Biochemist: The target is the phosphocarrier protein HPr from Rhodospirillales. The site is largely helical, with lysines and acidic side chains crowded around a few hydrophobic ones. How does a nanobody cover the greasy parts while accommodating the charges?

Target sequence: MTIKKELEIINQRGLHARAASKLVDVVKKYKSRVTVSKSGQKVTGNSILGLMMLAAGFGDKVIFEVTGEDEQESFEAIKILINNRFDEE

Starting nanobody, numbered sequentially: QVQLQESGGGLVQPGGSLRLSCAASGDVSNIKYMGWYRQSPGKQRELVATIYSDGMTLHVYSVKGRFTISRENAKNAWYLQMNSLKPEDTGVYYCHAYFRTGAHSWGQGTQVTVSS

Structure prediction before any mutation:
């Protein structure tokens, strides 16, 4: 089973080092594998540097693919973090 | 294997506060994360907040700033402090635990009603 959903980056600084670090922290809480895509580039969700390479900024759409026994919980946690603007403005 | 029991629900006016408690019995050493869920009338059960073993917390946007999940390791207890309650917060609140083994435990639920 795989969740494949698009989310919009809504924090002003986008997926910079701090936001990427927070995303990795959330991803690592779960057993599911996470792949993050933008504009044809795919990276693993557990790599800060990989996530930063996407250069995802405010307003950008990013695809999350989540696969594993806790994929629903993992995706919901990712969605919460993004919707809360990575706890920044 | 691990039993979860909620308490602290009730009837409260808009703007009021409640503190939900979840007591765990049994071996809690394998809990990977804990959460509070709620089920409003006519809706599916939804996540409200999660706390992880390292103390990190997440709160859904609709409760951020109003609800705070916390834990007290010495008592094997988890809490949801609910402030500035609104009618849309009405529902049955469930304590949830996820274990490193992949197992889930759920409490029986406690009713929260926010009404004039």
């Amino acid at each position: 089973m795989t969740i494949k959903k698009e989310l919009e980056i809504i924090n002003q600084r986008g997926l910079h080092a701090r936001a990427a670090s927070k995303l990795v922290d959330v991803v690592k809480k779960y057993k599911s594998r996470v792949t993050v895509s933008k504009s044809g580039q795919k990276v693993t969700g557990n790599s800060i540097l990989g996530l930063m390479m996407l250069a995802a900024g405010f307003g950008d759409k990013v695809i999350f693919e989540v696969t594993g026994e806790d994929e629903q919980e993992s995706f919901e946690a990712i969605k919460i973090l993004i919707n809360n603007r990575f706890d920044e403005e | 294997q691990v039993q979860l029991q909620e308490s602290g629900g009730g009837l409260v006016q808009p703007g009021g506060s409640l503190r939900l408690s979840c007591a765990a019995s049994g071996d809690v050493s394998n809990i990977k994360y804990m959460g509070w869920y709620r089920q409003s009338p006519g809706k599916q059960r939804e996540l409200v907040a999660t706390i992880y073993s390292d103390g990190m917390t997440l709160h859904v946007y609709s409760v951020k700033g109003r609800f705070t999940i916390s834990r007290e390791n010495a008592k094997n207890a988890w809490y949801l402090q609910m402030n500035s309650l609104k009618p849309e917060d009405t529902g049955v609140y469930y304590c949830h635990a996820y274990f490193r083994t992949g197992a889930h435990s759920w409490g029986q639920g406690t009713q929260v009603t926010v009404s004039s």

Structural biologist: The structures and binding effects here all come from computation, not measurement. In the starting design, our first baseline, the binder's Tyr33 and Tyr52 meet target Tyr30, while its Leu47, Leu58 and Val60 cover target Ile80. Its Asp54 and Lys64 pair with target Lys29 and Asp87, respectively.

Biochemist: What happens to binding with Tyr52→Met, in the binder's CDR2?

Structural biologist: It is predicted to get much weaker. Tyr52 lies against target Lys29 and Tyr30 and hydrogen-bonds to Tyr30. With methionine, no reliable binding arrangement emerges. A flexible hydrophobic chain apparently cannot replace a flat ring with a polar tip.

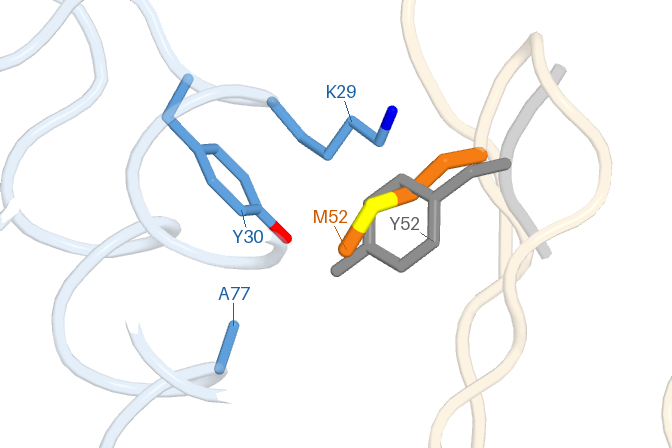
Tyr52→Met beside target Lys29, Tyr30 and Ala77, with the old side chain gray, the new one orange and target residues blue. Here and below, any dashes link polar atoms that lie close in one sampled model; a bond that most other predictions lack is treated as absent in the text.

Biochemist: Does Gly102→Asn, in CDR3, leave binding intact?

Structural biologist: Yes, it is essentially untouched in the prediction. Glycine only grazes target Lys31 and Glu69, whereas asparagine packs against and hydrogen-bonds to both. Those bonds may merely replace bonds to water. The baseline stays.

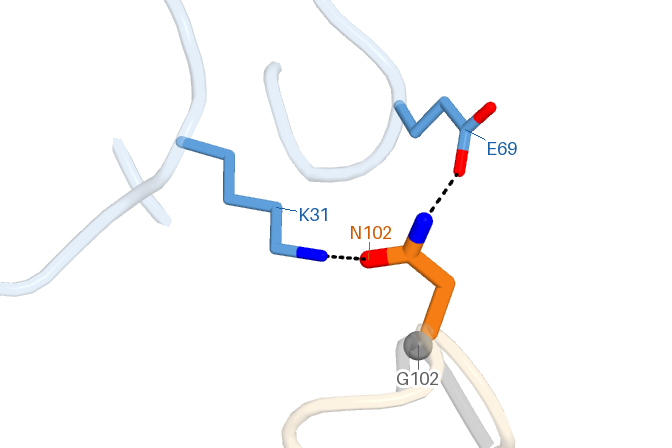
Gly102→Asn with target Lys31 and Glu69.

Biochemist: A colleague thinks Lys32→Glu, in CDR1, binds more poorly than the baseline. Is that true?

Structural biologist: No, predicted binding is comparable. The lysine only brushes target Lys29, Tyr30 and Lys31, and glutamate makes no lasting contact, so there seems little to lose. Binder Lys64 also stops packing on target Asn84. We keep the lysine.

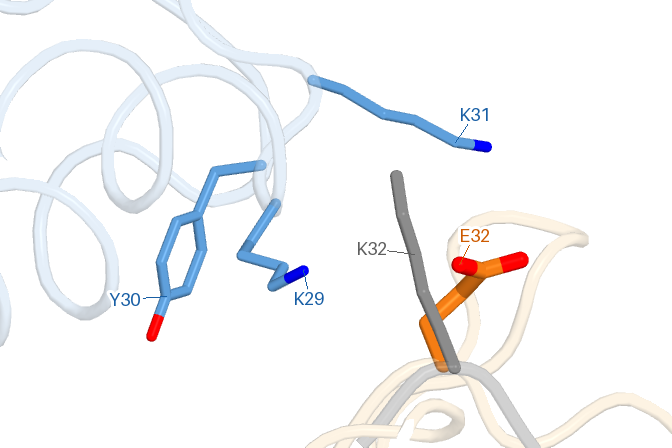
Lys32→Glu near target Lys29, Tyr30 and Lys31.

Biochemist: What is your estimate for Tyr33→Arg in CDR1 together with Leu58→Lys in CDR2?

Structural biologist: They likely impair binding severely. Tyr33 rests on target Tyr30, and Leu58 on target Ala77 and Ile80, but the variant cannot be placed with confidence. Putting charges against these largely nonpolar surfaces is plausibly costly, though either mutation could be responsible.

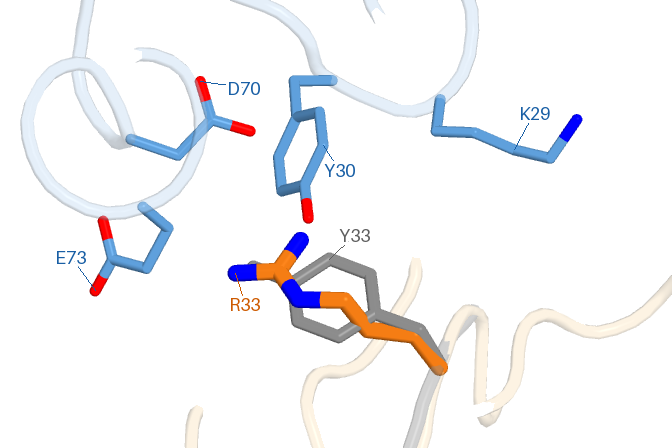
Tyr33→Arg, overlaid on the baseline pose, with target Lys29, Tyr30, Asp70 and Glu73.

Biochemist: And if we go with Tyr52→Arg?

Structural biologist: Predicted binding falls sharply. The binder adopts a different pose, in which arginine packs against target Asp87 and forms a salt bridge with it, abandoning Lys29 and Tyr30. A new ion pair does not appear to compensate for the original fit.

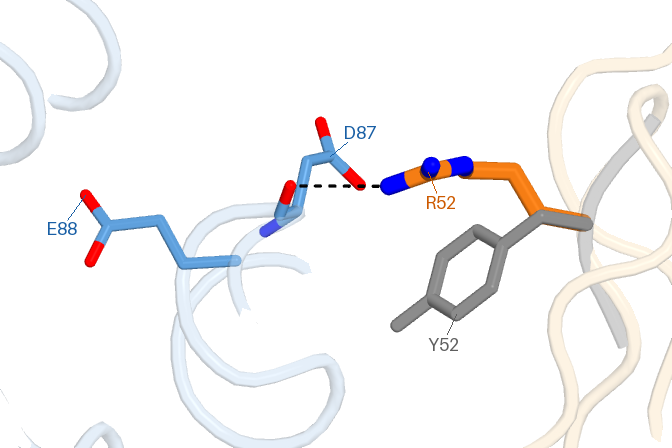
Tyr52→Arg with target Asp87 and Glu88, the old binder overlaid on the new pose.

Biochemist: Does binding survive Met56→Gln in CDR2?

Structural biologist: Yes, it is predicted to be about the same. Methionine packs on target Lys29, which glutamine scarcely reaches. Elsewhere, binder Lys32, Tyr33 and Leu47 gain contacts with target Tyr30, Asp70 and Glu76, respectively, while binder Lys64 loses its packing on Asn84 and binder Arg100 its backbone hydrogen bond to Lys31. These shifts may cancel out. Methionine stays.

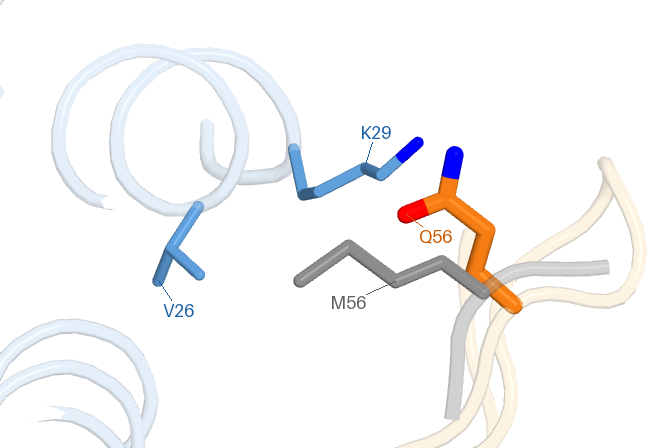
Met56→Gln with target Val26 and Lys29.

Biochemist: My colleague expects Tyr52→Leu to bind worse than the baseline. Your opinion?

Structural biologist: The prediction agrees, by a wide margin. No dependable pose replaces the one with tyrosine against target Lys29 and Tyr30. Leucine is hydrophobic but has neither a flat face nor a hydrogen-bonding group, so greasiness alone seems insufficient.

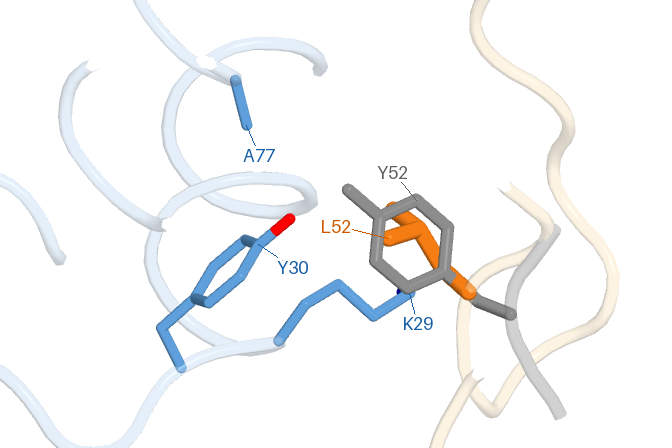
Tyr52→Leu, overlaid on the baseline pose, with target Lys29, Tyr30 and Ala77.

Biochemist: Would Tyr52→Pro with Gly102→Ser improve, impair or maintain binding?

Structural biologist: Likely impair it greatly. The model cannot settle on a complex. Proline removes the ring that meets target Lys29 and Tyr30 and constrains the backbone, while serine replaces a glycine that hardly touches the target. I suspect the proline, but the two are not separated.

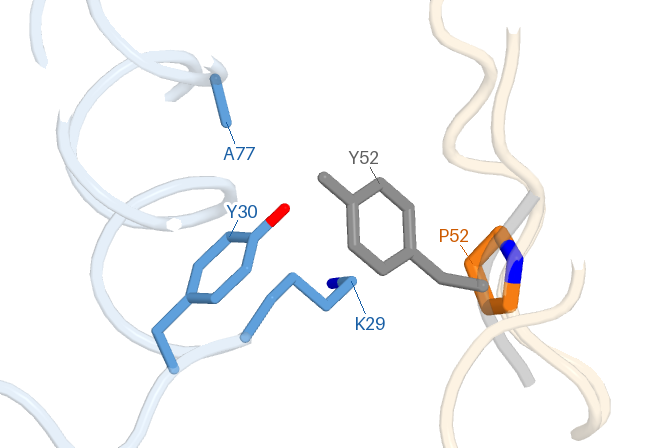
Tyr52→Pro, overlaid on the baseline pose, with target Lys29, Tyr30 and Ala77.

Biochemist: What happens with Tyr52→Asn plus Gly102→Ala?

Structural biologist: Binding is predicted to be far weaker, again without a credible pose. Asparagine can hydrogen-bond, but is probably too short to cover target Lys29 and Tyr30 as tyrosine does. Alanine adds only a methyl group near target Lys31 and Glu69, though its share is unknown.

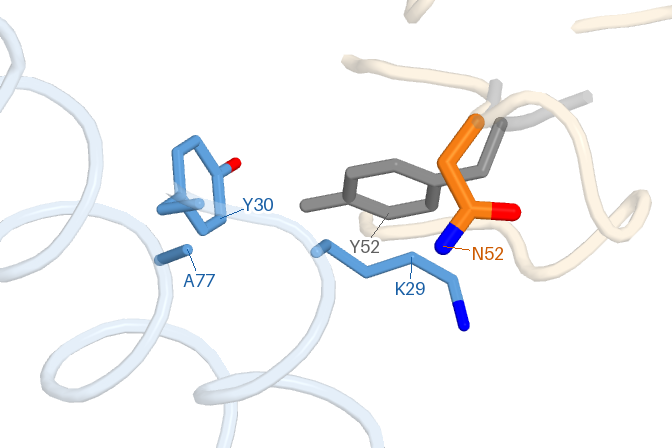
Tyr52→Asn, overlaid on the baseline pose, with target Lys29, Tyr30 and Ala77.

Biochemist: Do Tyr33→Phe and Tyr52→Glu together preserve binding?

Structural biologist: No, they badly impair it in the prediction, leaving the binder's placement uncertain. Both tyrosines normally lean on target Tyr30. Glutamate could in principle pair with target Lys29, but it sacrifices a ring, whereas phenylalanine drops only a hydroxyl. This variant cannot judge phenylalanine separately.

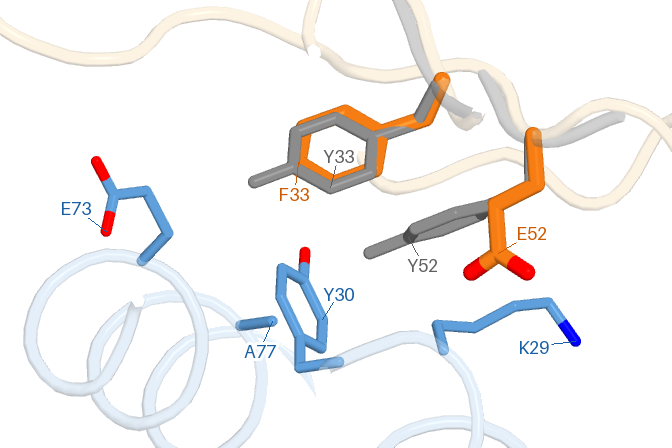
Tyr52→Glu and Tyr33→Phe, overlaid on the baseline pose, with target Lys29, Tyr30, Glu73 and Ala77.

Biochemist: Is my colleague right that Tyr33→Phe with His104→Arg, in CDR3, binds more poorly?

Structural biologist: No, it is predicted to bind more strongly, and it becomes the baseline. Phenylalanine keeps the packing on target Tyr30 and adds Glu73. Histidine only skims Glu73, whereas arginine forms a salt bridge with it and hydrogen-bonds to the backbone of target Glu69. A long, positive side chain suits this acidic patch, although the credit belongs to the pair.

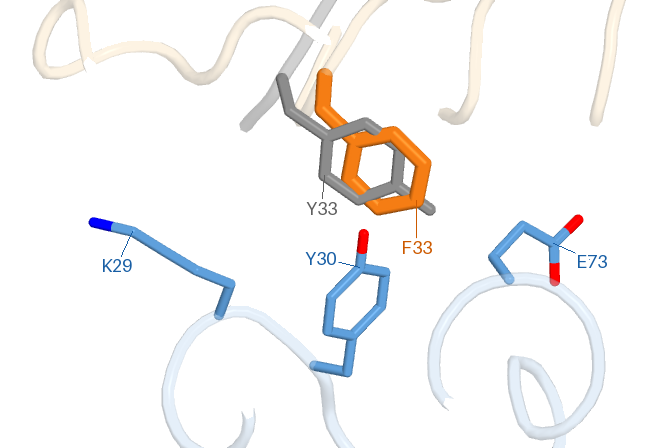
Tyr33→Phe with target Lys29, Tyr30 and Glu73.

Biochemist: How would you estimate Lys32→Glu on this new baseline?

Structural biologist: It likely maintains binding. Here the lysine has a salt bridge with target Asp70. Glutamate holds no steady contact, while binder His96 gains packing on target Glu73. The bridge seems dispensable, perhaps because water competes for it. The mutation is not carried forward.

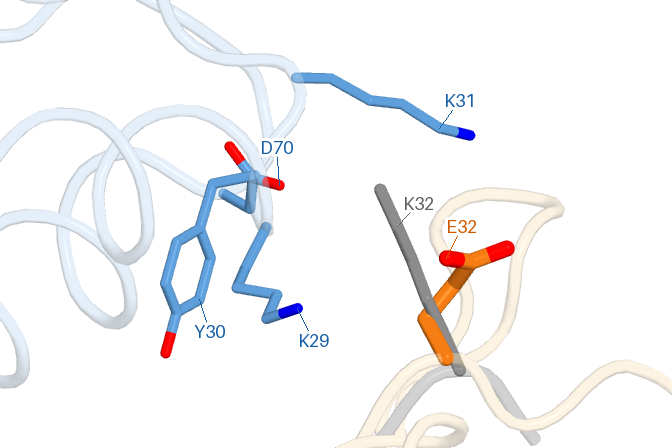
Lys32→Glu with target Lys29, Tyr30, Lys31 and Asp70.

Biochemist: What does Phe99→Leu, in CDR3, do to binding?

Structural biologist: It improves predicted binding, so this variant is now the baseline. Neither side chain touches the target consistently, so the contacts do not explain the gain. An effect on the loop's shape is possible, but that is conjecture.

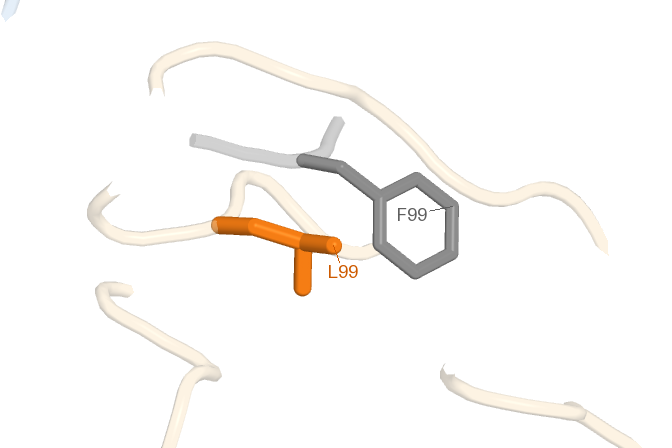
Phe99→Leu, with no target residue close enough to be drawn.

Biochemist: Do Tyr98→Phe and Gly102→Asn, both in CDR3, leave binding intact?

Structural biologist: No, they are predicted to impair it. Tyr98 packs on target Tyr30 and Asp70 and hydrogen-bonds to Asp70. Phenylalanine touches Asp70 and Glu73, without that bond or the Tyr30 contact. Asparagine packs on target Glu69, binder Phe33 and Met56 change partners, and binder Thr101 loses its backbone hydrogen bond to target Lys31. Since asparagine is tolerated in the starting design, I suspect the missing hydroxyl, but that is not isolated here.

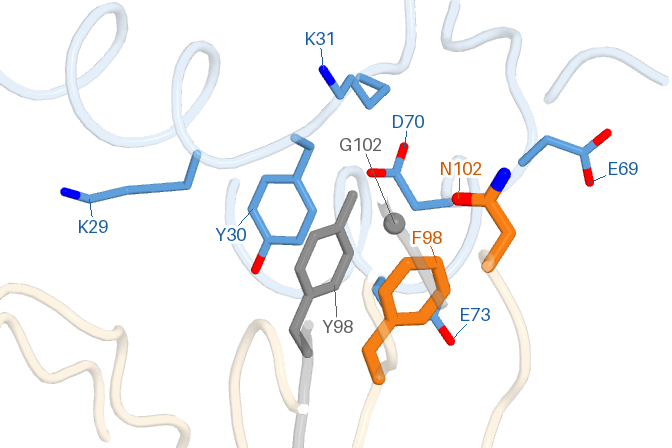
Tyr98→Phe and Gly102→Asn with target Lys29, Tyr30, Lys31, Glu69, Asp70 and Glu73.

Biochemist: My colleague thinks Tyr98→Lys binds less well than the baseline. Do you agree?

Structural biologist: Yes, predicted binding is weaker. Lysine makes a salt bridge with target Glu73 but gives up tyrosine's contacts with Tyr30 and Asp70. Binder Phe33, Thr101 and Arg104 also lose contacts with target Lys29, Lys31 and Asp70, respectively. The tyrosine seems to support its neighbors in a way that a complementary charge does not, and we retain it.

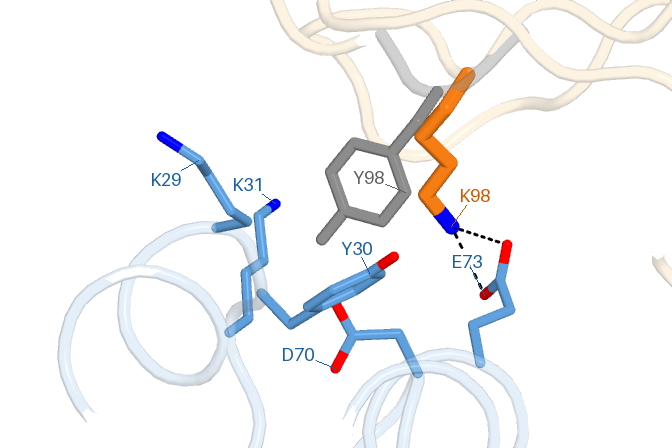
Tyr98→Lys with target Lys29, Tyr30, Lys31, Asp70 and Glu73.

Biochemist: What is your estimate for Tyr52→Lys?

Structural biologist: It likely impairs binding heavily, and no convincing pose remains. Lysine removes the ring that packs on target Lys29 and Tyr30 and would bring a positive charge near Lys29. Neutral replacements fare badly too, so repulsion is unlikely to be the whole reason.

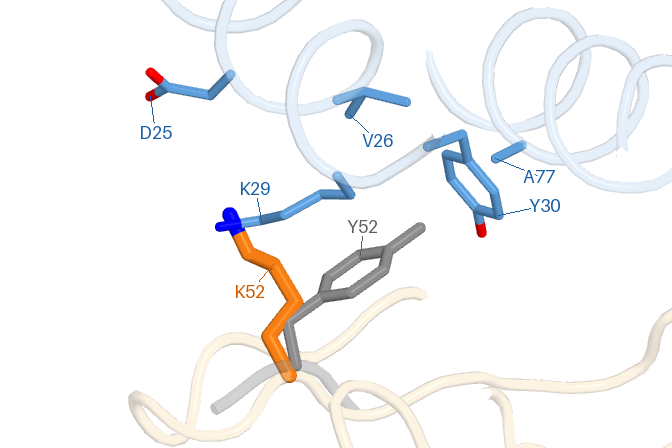
Tyr52→Lys, overlaid on the baseline pose, with target Asp25, Val26, Lys29, Tyr30 and Ala77.

Biochemist: What happens if we go with Phe33→Tyr and Arg104→His?

Structural biologist: Binding is predicted to get much weaker. Tyrosine keeps target Tyr30 but loses Lys29. Histidine merely packs on target Glu73, without arginine's salt bridge, its hydrogen bond to the Glu69 backbone or its packing on Asp70. Binder Tyr98 and Thr101 also lose their hydrogen bonds, while binder Arg100 regains one to target Lys31 and binder Met56 shifts from target Val26 to Lys29. This reversal supports the Phe33 and Arg104 pair without separating them.

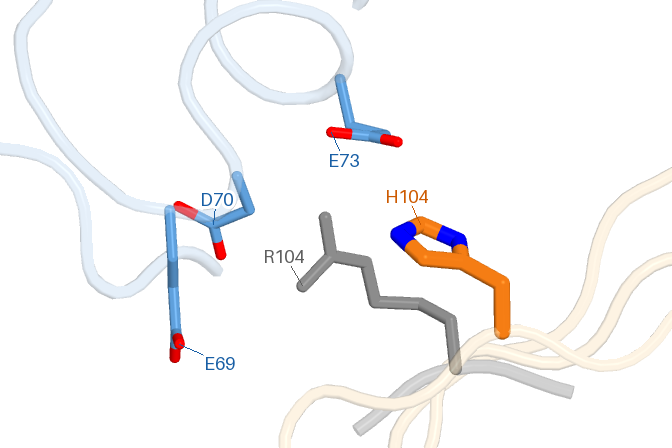
Arg104→His with target Glu69, Asp70 and Glu73.

Biochemist: Which design comes out best overall?

Structural biologist: The one carrying Tyr33→Phe, Phe99→Leu and His104→Arg. It has a confidently modelled interface and is predicted to bind far better than the starting design.

Final sequence: QVQLQESGGGLVQPGGSLRLSCAASGDVSNIKFMGWYRQSPGKQRELVATIYSDGMTLHVYSVKGRFTISRENAKNAWYLQMNSLKPEDTGVYYCHAYLRTGARSWGQGTQVTVSS

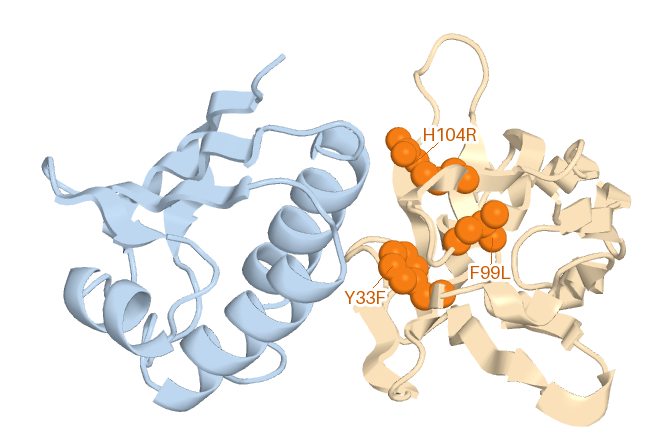
The whole final complex, with the target pale blue, the binder pale orange and side chains that differ from the start as orange spheres.

Biochemist: So what does this target want from a binder?

Structural biologist: The predictions favor aromatic rings around target Tyr30, supplied by binder Tyr52, Phe33 and Tyr98. Every replacement tried for Tyr52 fares far worse, though no other aromatic is among them. Tyr98 also hydrogen-bonds to target Asp70, in the acidic patch where binder Arg104 reaches Glu69, Asp70 and Glu73. Arg104 is favored together with Phe33, and Leu99 for reasons that remain unclear.

The modelled interface also has hydrophobic binder residues 47, 58 and 60 over target Ile80, salt bridges from binder Asp54 and Lys64 to target Lys29 and Asp87, and backbone hydrogen bonds from binder His59 and Thr101 to target Asn84 and Lys31. These are largely untested individually. Binder positions 32, 56 and 102 tolerate the single mutations tried. The predictions argue against trading the interface rings for charged or aliphatic side chains, and against assuming that an extra salt bridge or hydrogen bond means tighter binding.